Interviewer: We have a nanobody designed against a quercetin dioxygenase-like cupin family protein.

The target is: MHIIRSGSQPSRKGPDSWFTGDVRIDAPFQATEPAKVGGATVTFEPGARTAWHTHPLGQTLIVTQGRGWLQEWGNAPQALNQGDIAWIPPGVKHWHGACSDTAMVHIAIAEAENGSPVTWLEKVTDEQYPAS

The starting design is: AVQLQASGGGFVQPGGSLRLSCAASGFSVSIYTMGWFRQAPGKEREFVSAINGYTGSTYYADSVKGRFTISRDNSKNTVYLQMNSLRAEDTATYYCAADILFYAIDDKDYEYWGQGTQVTVSS

Predicted complex (target, then binder):
């Protein structure tokens, strides 16, 4: 059994290539073999969001604070609210992030395939990002 | 302060071997992902190998699989790259890098970088 204590790991600025706006990544975790699951808590400031991306084995989002957006490529964006759980299936191109006027915090959980849980694609432009 | 110090580079003939070391301070190699990258003059920096701090899982670029081995010694807070069967195309400056996240491949995913050590494979 292994416990990662709250606040025991340094906070990480989200890499500029994965995000637009101000993002922090905290409490990263990863299971030991044979499990492939890992995740982190991600804090998006207002207007901040991921790039478009896919997950080879899907992604779960658990919104713990605030409000945000989730959009599958080709569909309208859908609101994410505190307490919501979203499942994004394998191979689905999507993005998620905070609303323009409030922050959002979610836990992201995904499984790695061949050492990677994600494929990052192009940035979400200001035109693509919902105004509110 | 986080520091990474790469060493062990040098001149070697084709088919030879070298072992690079990356000594870390300011964090534990047992909780960070540690990576090796290399850059030849005029080329982009490319991934070589990584070891996940939590799982101990290792990853290799296709060009080095079967020839290079990444390992770590937690008691010395050090990561190693054993390079065997070296070729002229392995000539580059080798950099070690570290990040708290569990990503392994892209150089823009790593927060901390050492200054590098030169490896030259030449007859």
């Amino acid at each position: 059994m292994h416990i990662i204590r709250s606040g025991s790991q340094p906070s990480r600025k989200g890499p500029d290539s994965w995000f637009t706006g101000d993002v922090r990544i905290d409490a990263p975790f990863q299971a030991t073999e044979p499990a492939k699951v890992g995740g982190a808590t991600v804090t998006f400031e207002p207007g901040a969001r991921t790039a478009w991306h896919t997950h080879p084995l899907g992604q779960t989002l658990i919104v713990t604070q605030g409000r945000g957006w989730l959009q599958e490529w080709g569909n309208a964006p859908q609101a994410l609210n505190q307490g919501d759980i979203a499942w994004i299936p394998p191979g689905v191109k999507h993005w998620h992030g905070a609303c323009s006027d409030t922050a959002m915090v979610h836990i992201a959980i995904a499984e790695a395939e061949n050492g990677s849980p994600v494929t990052w694609l192009e940035k979400v432009t200001d035109e693509q990002y919902p105004a509110s | 302060a986080v520091q990474l110090q790469a060493s062990g580079g040098g001149f070697v003939q084709p088919g030879g071997s070298l072992r690079l070391s990356c000594a870390a301070s300011g964090f534990s190699v047992s909780i960070y992902t540690m990576g090796w990258f290399r850059q030849a003059p005029g080329k982009e920096r490319e991934f070589v190998s990584a070891i996940n701090g939590y799982t101990g899982s290792t990853y290799y670029a296709d060009s080095v699989k079967g020839r290079f081995t990444i390992s770590r010694d937690n008691s010395k807070n050090t990561v190693y790259l054993q390079m065997n069967s070296l070729r002229a195309e392995d000539t580059a400056t080798y950099y070690c890098a570290a990040d708290i996240l569990f990503y392994a491949i892209d150089d823009k995913d790593y927060e901390y970088w050492g200054q590098g050590t030169q490896v030259t494979v030449s007859s």

How does it sit?

Designer: Mostly on its CDR3 loop. Numbering each chain sequentially, without an antibody scheme, binder Asp99 and Glu111 form salt bridges with target Arg12, while binder residues 100 to 103 cover a patch including target Trp18, Ile25, Pro28 and Phe29. CDR2 meets target Gln30. All structures and binding effects here are computed, and would need experiments to confirm them.

Interviewer: Each trial builds on the best design so far, the template. What does Y103D/E111N do to the starting one?

Designer: It is predicted to bind far worse. In the template, binder Tyr103 rests against target Trp18 and Pro117, and binder Glu111 pairs with target Arg12. The variant cannot be placed reliably. Losing either the aromatic ring or the charge pair could be responsible.

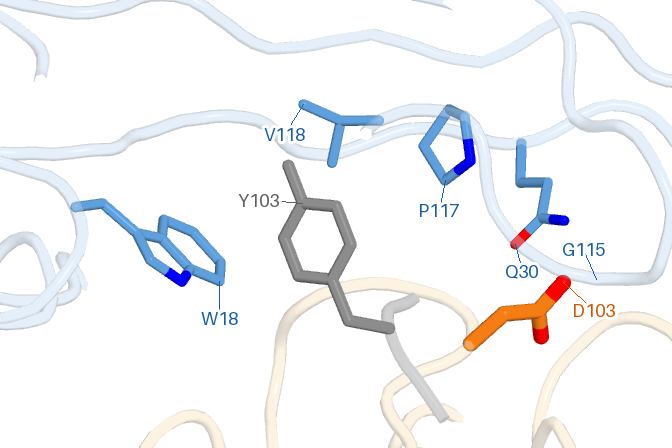
Y103D is overlaid on the template's pose, with the old side chain gray, the new one orange, and target residues including Trp18 and Pro117 blue. In every panel, a dashed line is a polar contact in that particular model; the discussion ignores those that don't recur across predictions.

Interviewer: What about T55N/L101V?

Designer: That pair is computed to be strongly unfavorable. Binder Thr55 ordinarily touches target Gln30 and Thr32, while binder Leu101 nestles among target Arg12, Trp18, Ile25 and Pro28. Valine may be too short for that site, but no dependable pose emerges, and T55N could contribute.

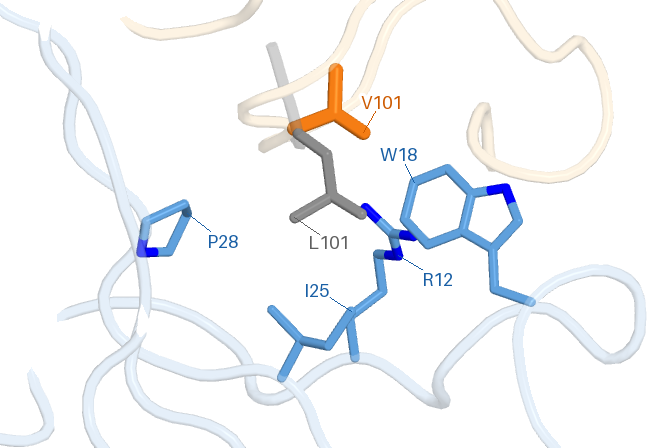
L101V is shown among target Arg12, Trp18, Ile25 and Pro28.

Interviewer: And S28T/F102W?

Designer: Predicted binding is about the same, so the template stays. Binder position 28 makes no lasting contact either way. Binder Phe102 lies against target Phe29, Gln30, Gly38 and Gly39; tryptophan hydrogen-bonds to the Phe29 backbone and packs against target Gln30, Gly38, Ala112 and Pro117. A larger ring seems to fit without adding much.

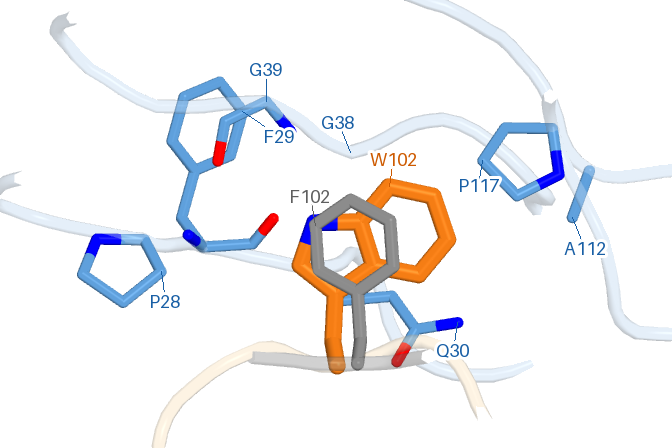
F102W appears beside target Phe29, Gln30, Gly38, Ala112 and Pro117.

Interviewer: How does F102Y/E111W fare?

Designer: It is much less likely to bind, by the model. It adds a hydroxyl to the ring beside target Phe29 and replaces an acid paired with target Arg12 with a bulky neutral group. The new contacts are uncertain, but the lost salt bridge is a plausible cause.

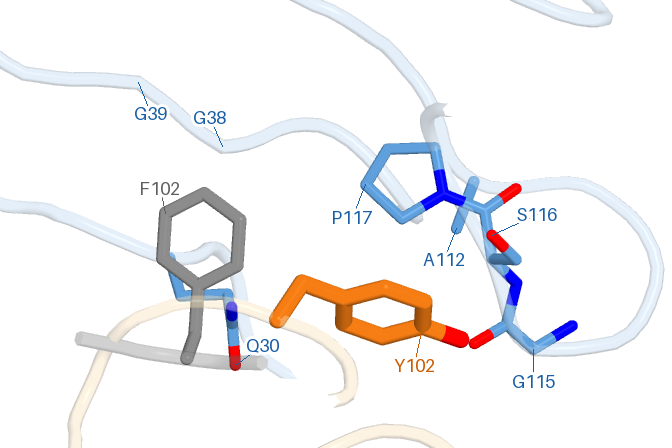
F102Y is drawn with target Gln30, Gly38, Gly39 and Pro117.

Interviewer: What happens with I31T/I100L?

Designer: It is predicted to bind more weakly. Binder Ile31 has no stable contact, whereas Ile100 leans on target Arg12 and Pro28. Leucine branches differently and might fit there less well, though the variant has no clear pose and neither substitution is isolated.

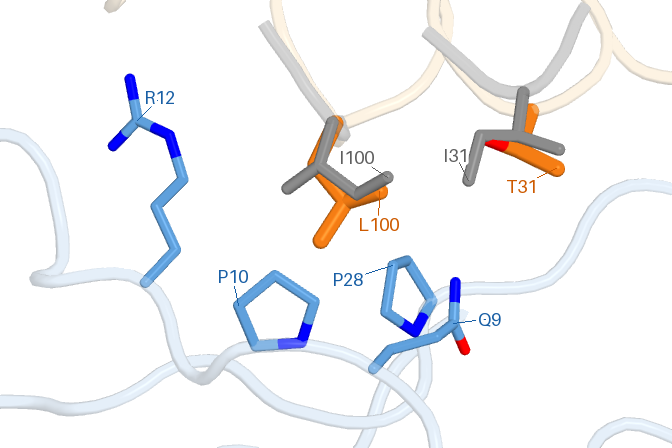
I31T/I100L is shown with target Gln9, Pro10, Arg12 and Pro28.

Interviewer: And Y59H/L101W?

Designer: It is predicted to diminish binding sharply. Binder Tyr59 only grazes target Gly115, so suspicion falls more on the enclosed Leu101. Tryptophan may crowd target Trp18 and Ile25, although the model offers no trustworthy arrangement to check.

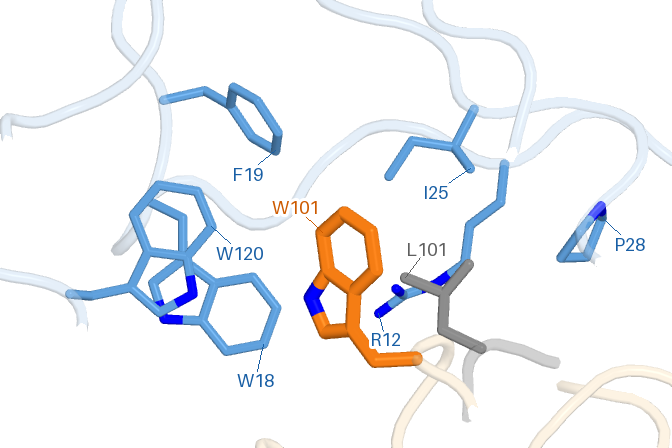
L101W appears among target Arg12, Trp18, Ile25 and Pro28.

Interviewer: What does A104L/I105K do?

Designer: It is predicted to bind far more tightly, and becomes the template. Neither original residue holds a steady contact. Now binder Leu104 packs against target Trp18, and binder Lys105 brushes target Asn114 and Gly115. Binder Tyr103 leaves Trp18 and gains target Ala112 and Gly115, while binder Tyr54 gains a hydrogen bond to the target Gln30 backbone. Leucine's longer hydrocarbon chain plausibly covers the tryptophan ring where alanine cannot, but the gain belongs to the pair.

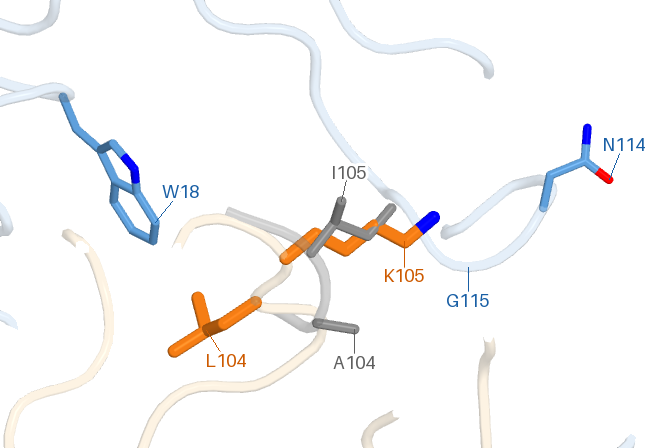
A104L/I105K is drawn beside target Trp18, Asn114 and Gly115.

Interviewer: How about N52L/S57T on that template?

Designer: It is computed to be roughly neutral and is not kept. Binder Leu52 sits against target Gln30 more fully than asparagine does, and position 57 skims target Glu33 either way. Elsewhere, binder Tyr32 gains target Pro10 while binder Ile100 loses target Pro28, so small changes may cancel.

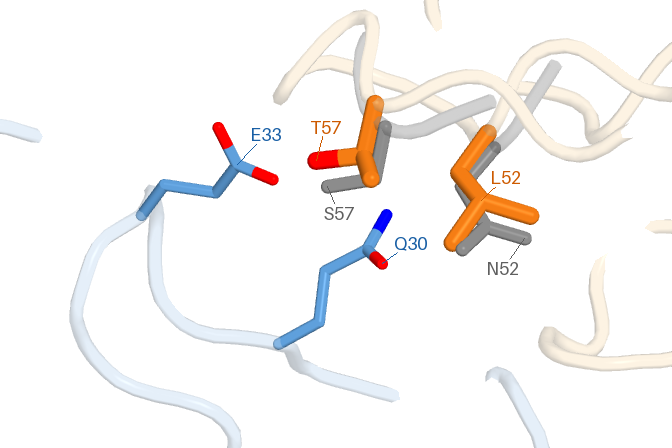
N52L/S57T is shown with target Gln30 and Glu33.

Interviewer: And I100M/L101M?

Designer: That variant is predicted to bind much worse. Binder Ile100 and Leu101 both contact target Arg12 and Pro28, with the leucine also reaching target Pro15, Trp18 and Ile25. With methionines, no convincing pose forms. They are hydrophobic but unbranched and flexible, which suggests that shape matters here too.

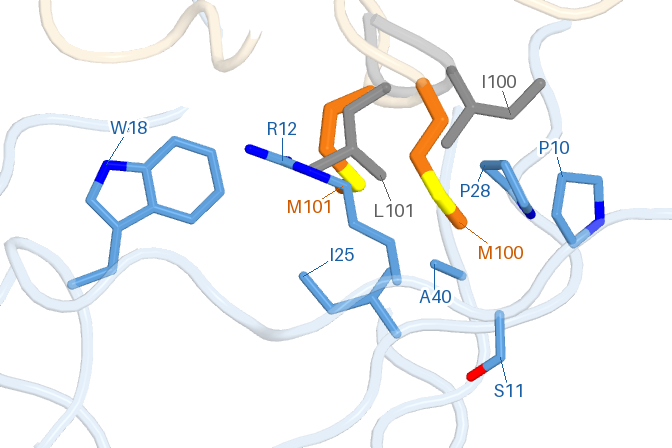
I100M/L101M appears with target Arg12, Trp18, Ile25 and Pro28.

Interviewer: What comes of I100L/Y103S?

Designer: It is computed to be highly unfavorable. In the template, binder Tyr103 hydrogen-bonds to target Gln30 and lies against it and target Ala112, Gly115 and Pro117. Serine probably cannot span that surface. However, the new contacts are unresolved, and I100L, beside target Arg12, also features in an earlier unfavorable pair.

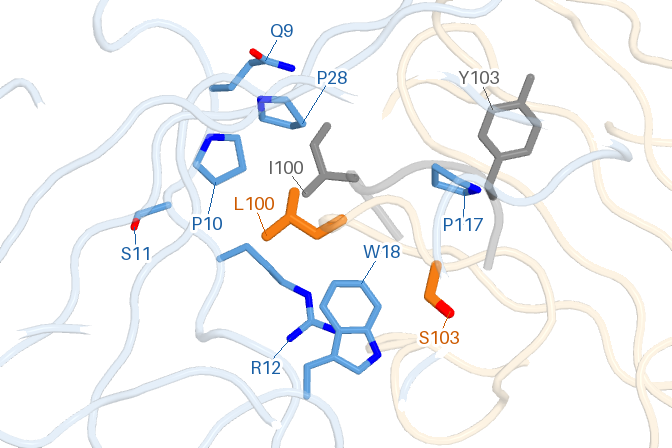
I100L/Y103S is overlaid on the template's pose near target Arg12, Trp18, Pro28 and Pro117.

Interviewer: What about Y54G/S57N?

Designer: It is predicted to boost binding, and both substitutions join the template. Glycine gives up binder Tyr54's contacts with target His2, Ile4 and Gln30, and binder Ile100 loses target Pro28. Where binder Ser57 only skims target Glu33, Asn57 hydrogen-bonds to target Gln30. That pairing of amides, or the freedom glycine gives the loop, may outweigh the lost packing.

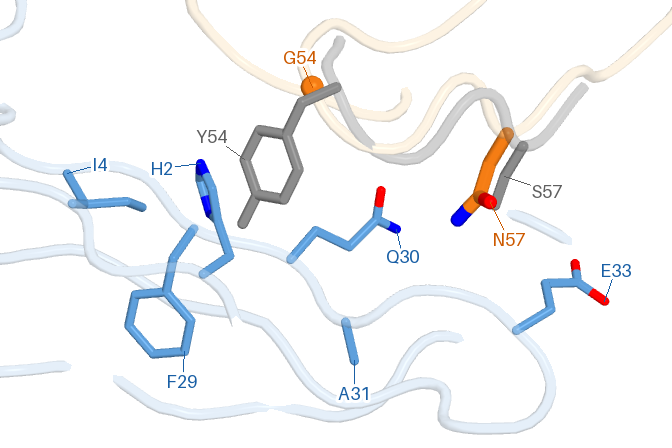
Y54G/S57N is drawn with target His2, Ile4, Gln30 and Glu33.

Interviewer: How does L101Y/F102L do?

Designer: By the model, it is far less likely to bind. Binder Leu101 occupies the site by target Trp18 and Ile25, and binder Phe102 lies along target Pro28, Phe29 and Gln30. The variant's placement is uncertain. Tyrosine may overfill the first site, or leucine may cover the second poorly.

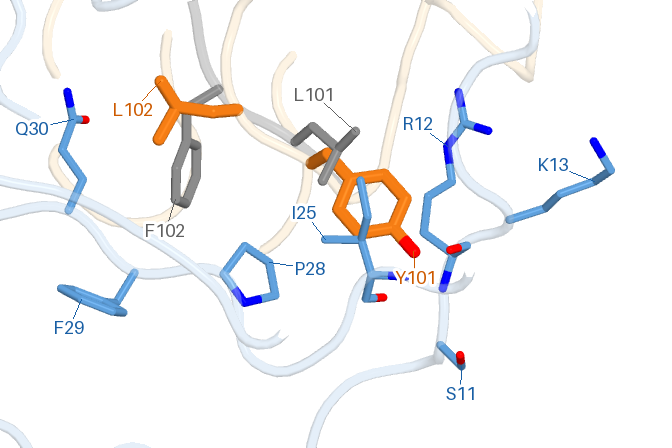
L101Y/F102L is overlaid on the template's pose beside target Arg12, Ile25, Pro28 and Phe29.

Interviewer: And L104G/K105F?

Designer: It is predicted to bind far more weakly. Glycine loses binder Leu104's contact with target Trp18, although binder Phe105 meets target Gly115 more closely than lysine does. Binder Tyr103 returns to Trp18, leaving target Ala112 and Gly115, and binder Asp109 loses its hydrogen bond to target Ser17. This partly reverses the earlier rearrangement, supporting a role for leucine without isolating it.

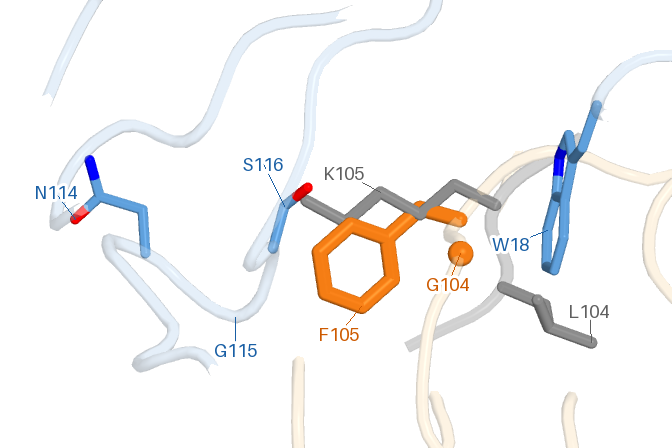
L104G/K105F is shown beside target Trp18, Asn114, Gly115 and Ser116.

Interviewer: What does T55N/D109Y do?

Designer: It is predicted to diminish binding greatly. Binder Thr55 hydrogen-bonds to target Gln30. Binder Asp109 does so to target Ser17 and Trp18, with a backbone hydrogen bond to target Arg12 as well. Tyrosine probably cannot replace a compact acid in that network, but the variant has no reliable pose, and T55N may share the blame.

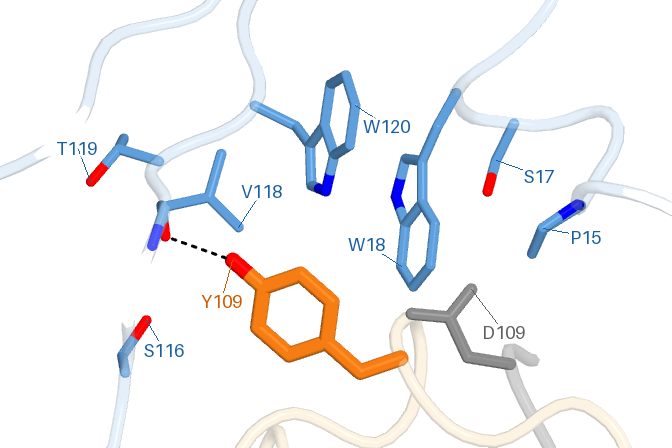
D109Y appears with target Pro15, Ser17 and Trp18.

Interviewer: How about S28T/F102Y?

Designer: Predicted binding is essentially unchanged, and the template stands. Binder position 28 still has no lasting contact, and Tyr102 keeps phenylalanine's contacts with target Pro28, Phe29 and Gln30. Binder Ile100 gains target Pro10, while binder Thr55 and Asn57 lose their hydrogen bonds to target Gln30, so those bonds may be dispensable. The result also points to E111W as the likelier problem in F102Y/E111W, though the templates differ.

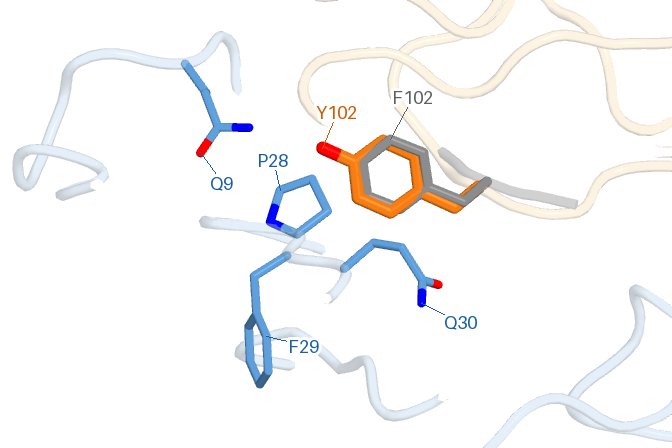
F102Y is drawn beside target Gln9, Pro28, Phe29 and Gln30.

Interviewer: Which design comes out best overall?

Designer: The one carrying Y54G/S57N/A104L/I105K. It is predicted to bind far better than the start, with moderate confidence in the modelled interface.

Its sequence is: AVQLQASGGGFVQPGGSLRLSCAASGFSVSIYTMGWFRQAPGKEREFVSAINGGTGNTYYADSVKGRFTISRDNSKNTVYLQMNSLRAEDTATYYCAADILFYLKDDKDYEYWGQGTQVTVSS

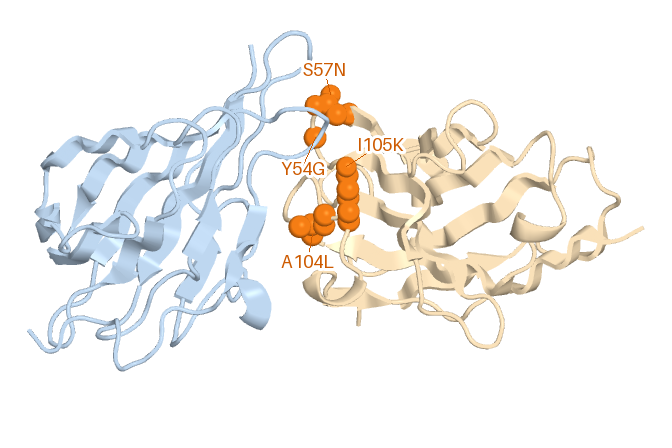
The whole final complex shows the target in pale blue and the binder in pale orange, with side chains that differ from the start as orange spheres.

Interviewer: So what does this target want from a binder?

Designer: The predictions favor a closely fitted hydrophobic CDR3. That means binder Ile100 against target Arg12, binder Leu101 among target Trp18, Ile25 and Pro28, and an aromatic ring at binder position 102, where phenylalanine, tyrosine and tryptophan all appear acceptable. They also favor binder Tyr103 near target Pro117, and binder Leu104, accompanied by Lys105, covering target Trp18.

Around that core, they favor acids at binder positions 99 and 111 for target Arg12, and binder Asp109 for target Ser17 and Trp18. In CDR2, glycine at 54 with asparagine at 57 does well near target Gln30.

Because the substitutions come in pairs, individual roles remain inferences. Still, the predictions argue against reshaping binder positions 100 and 101, shrinking 103 or 104, or removing the acids at 109 and 111.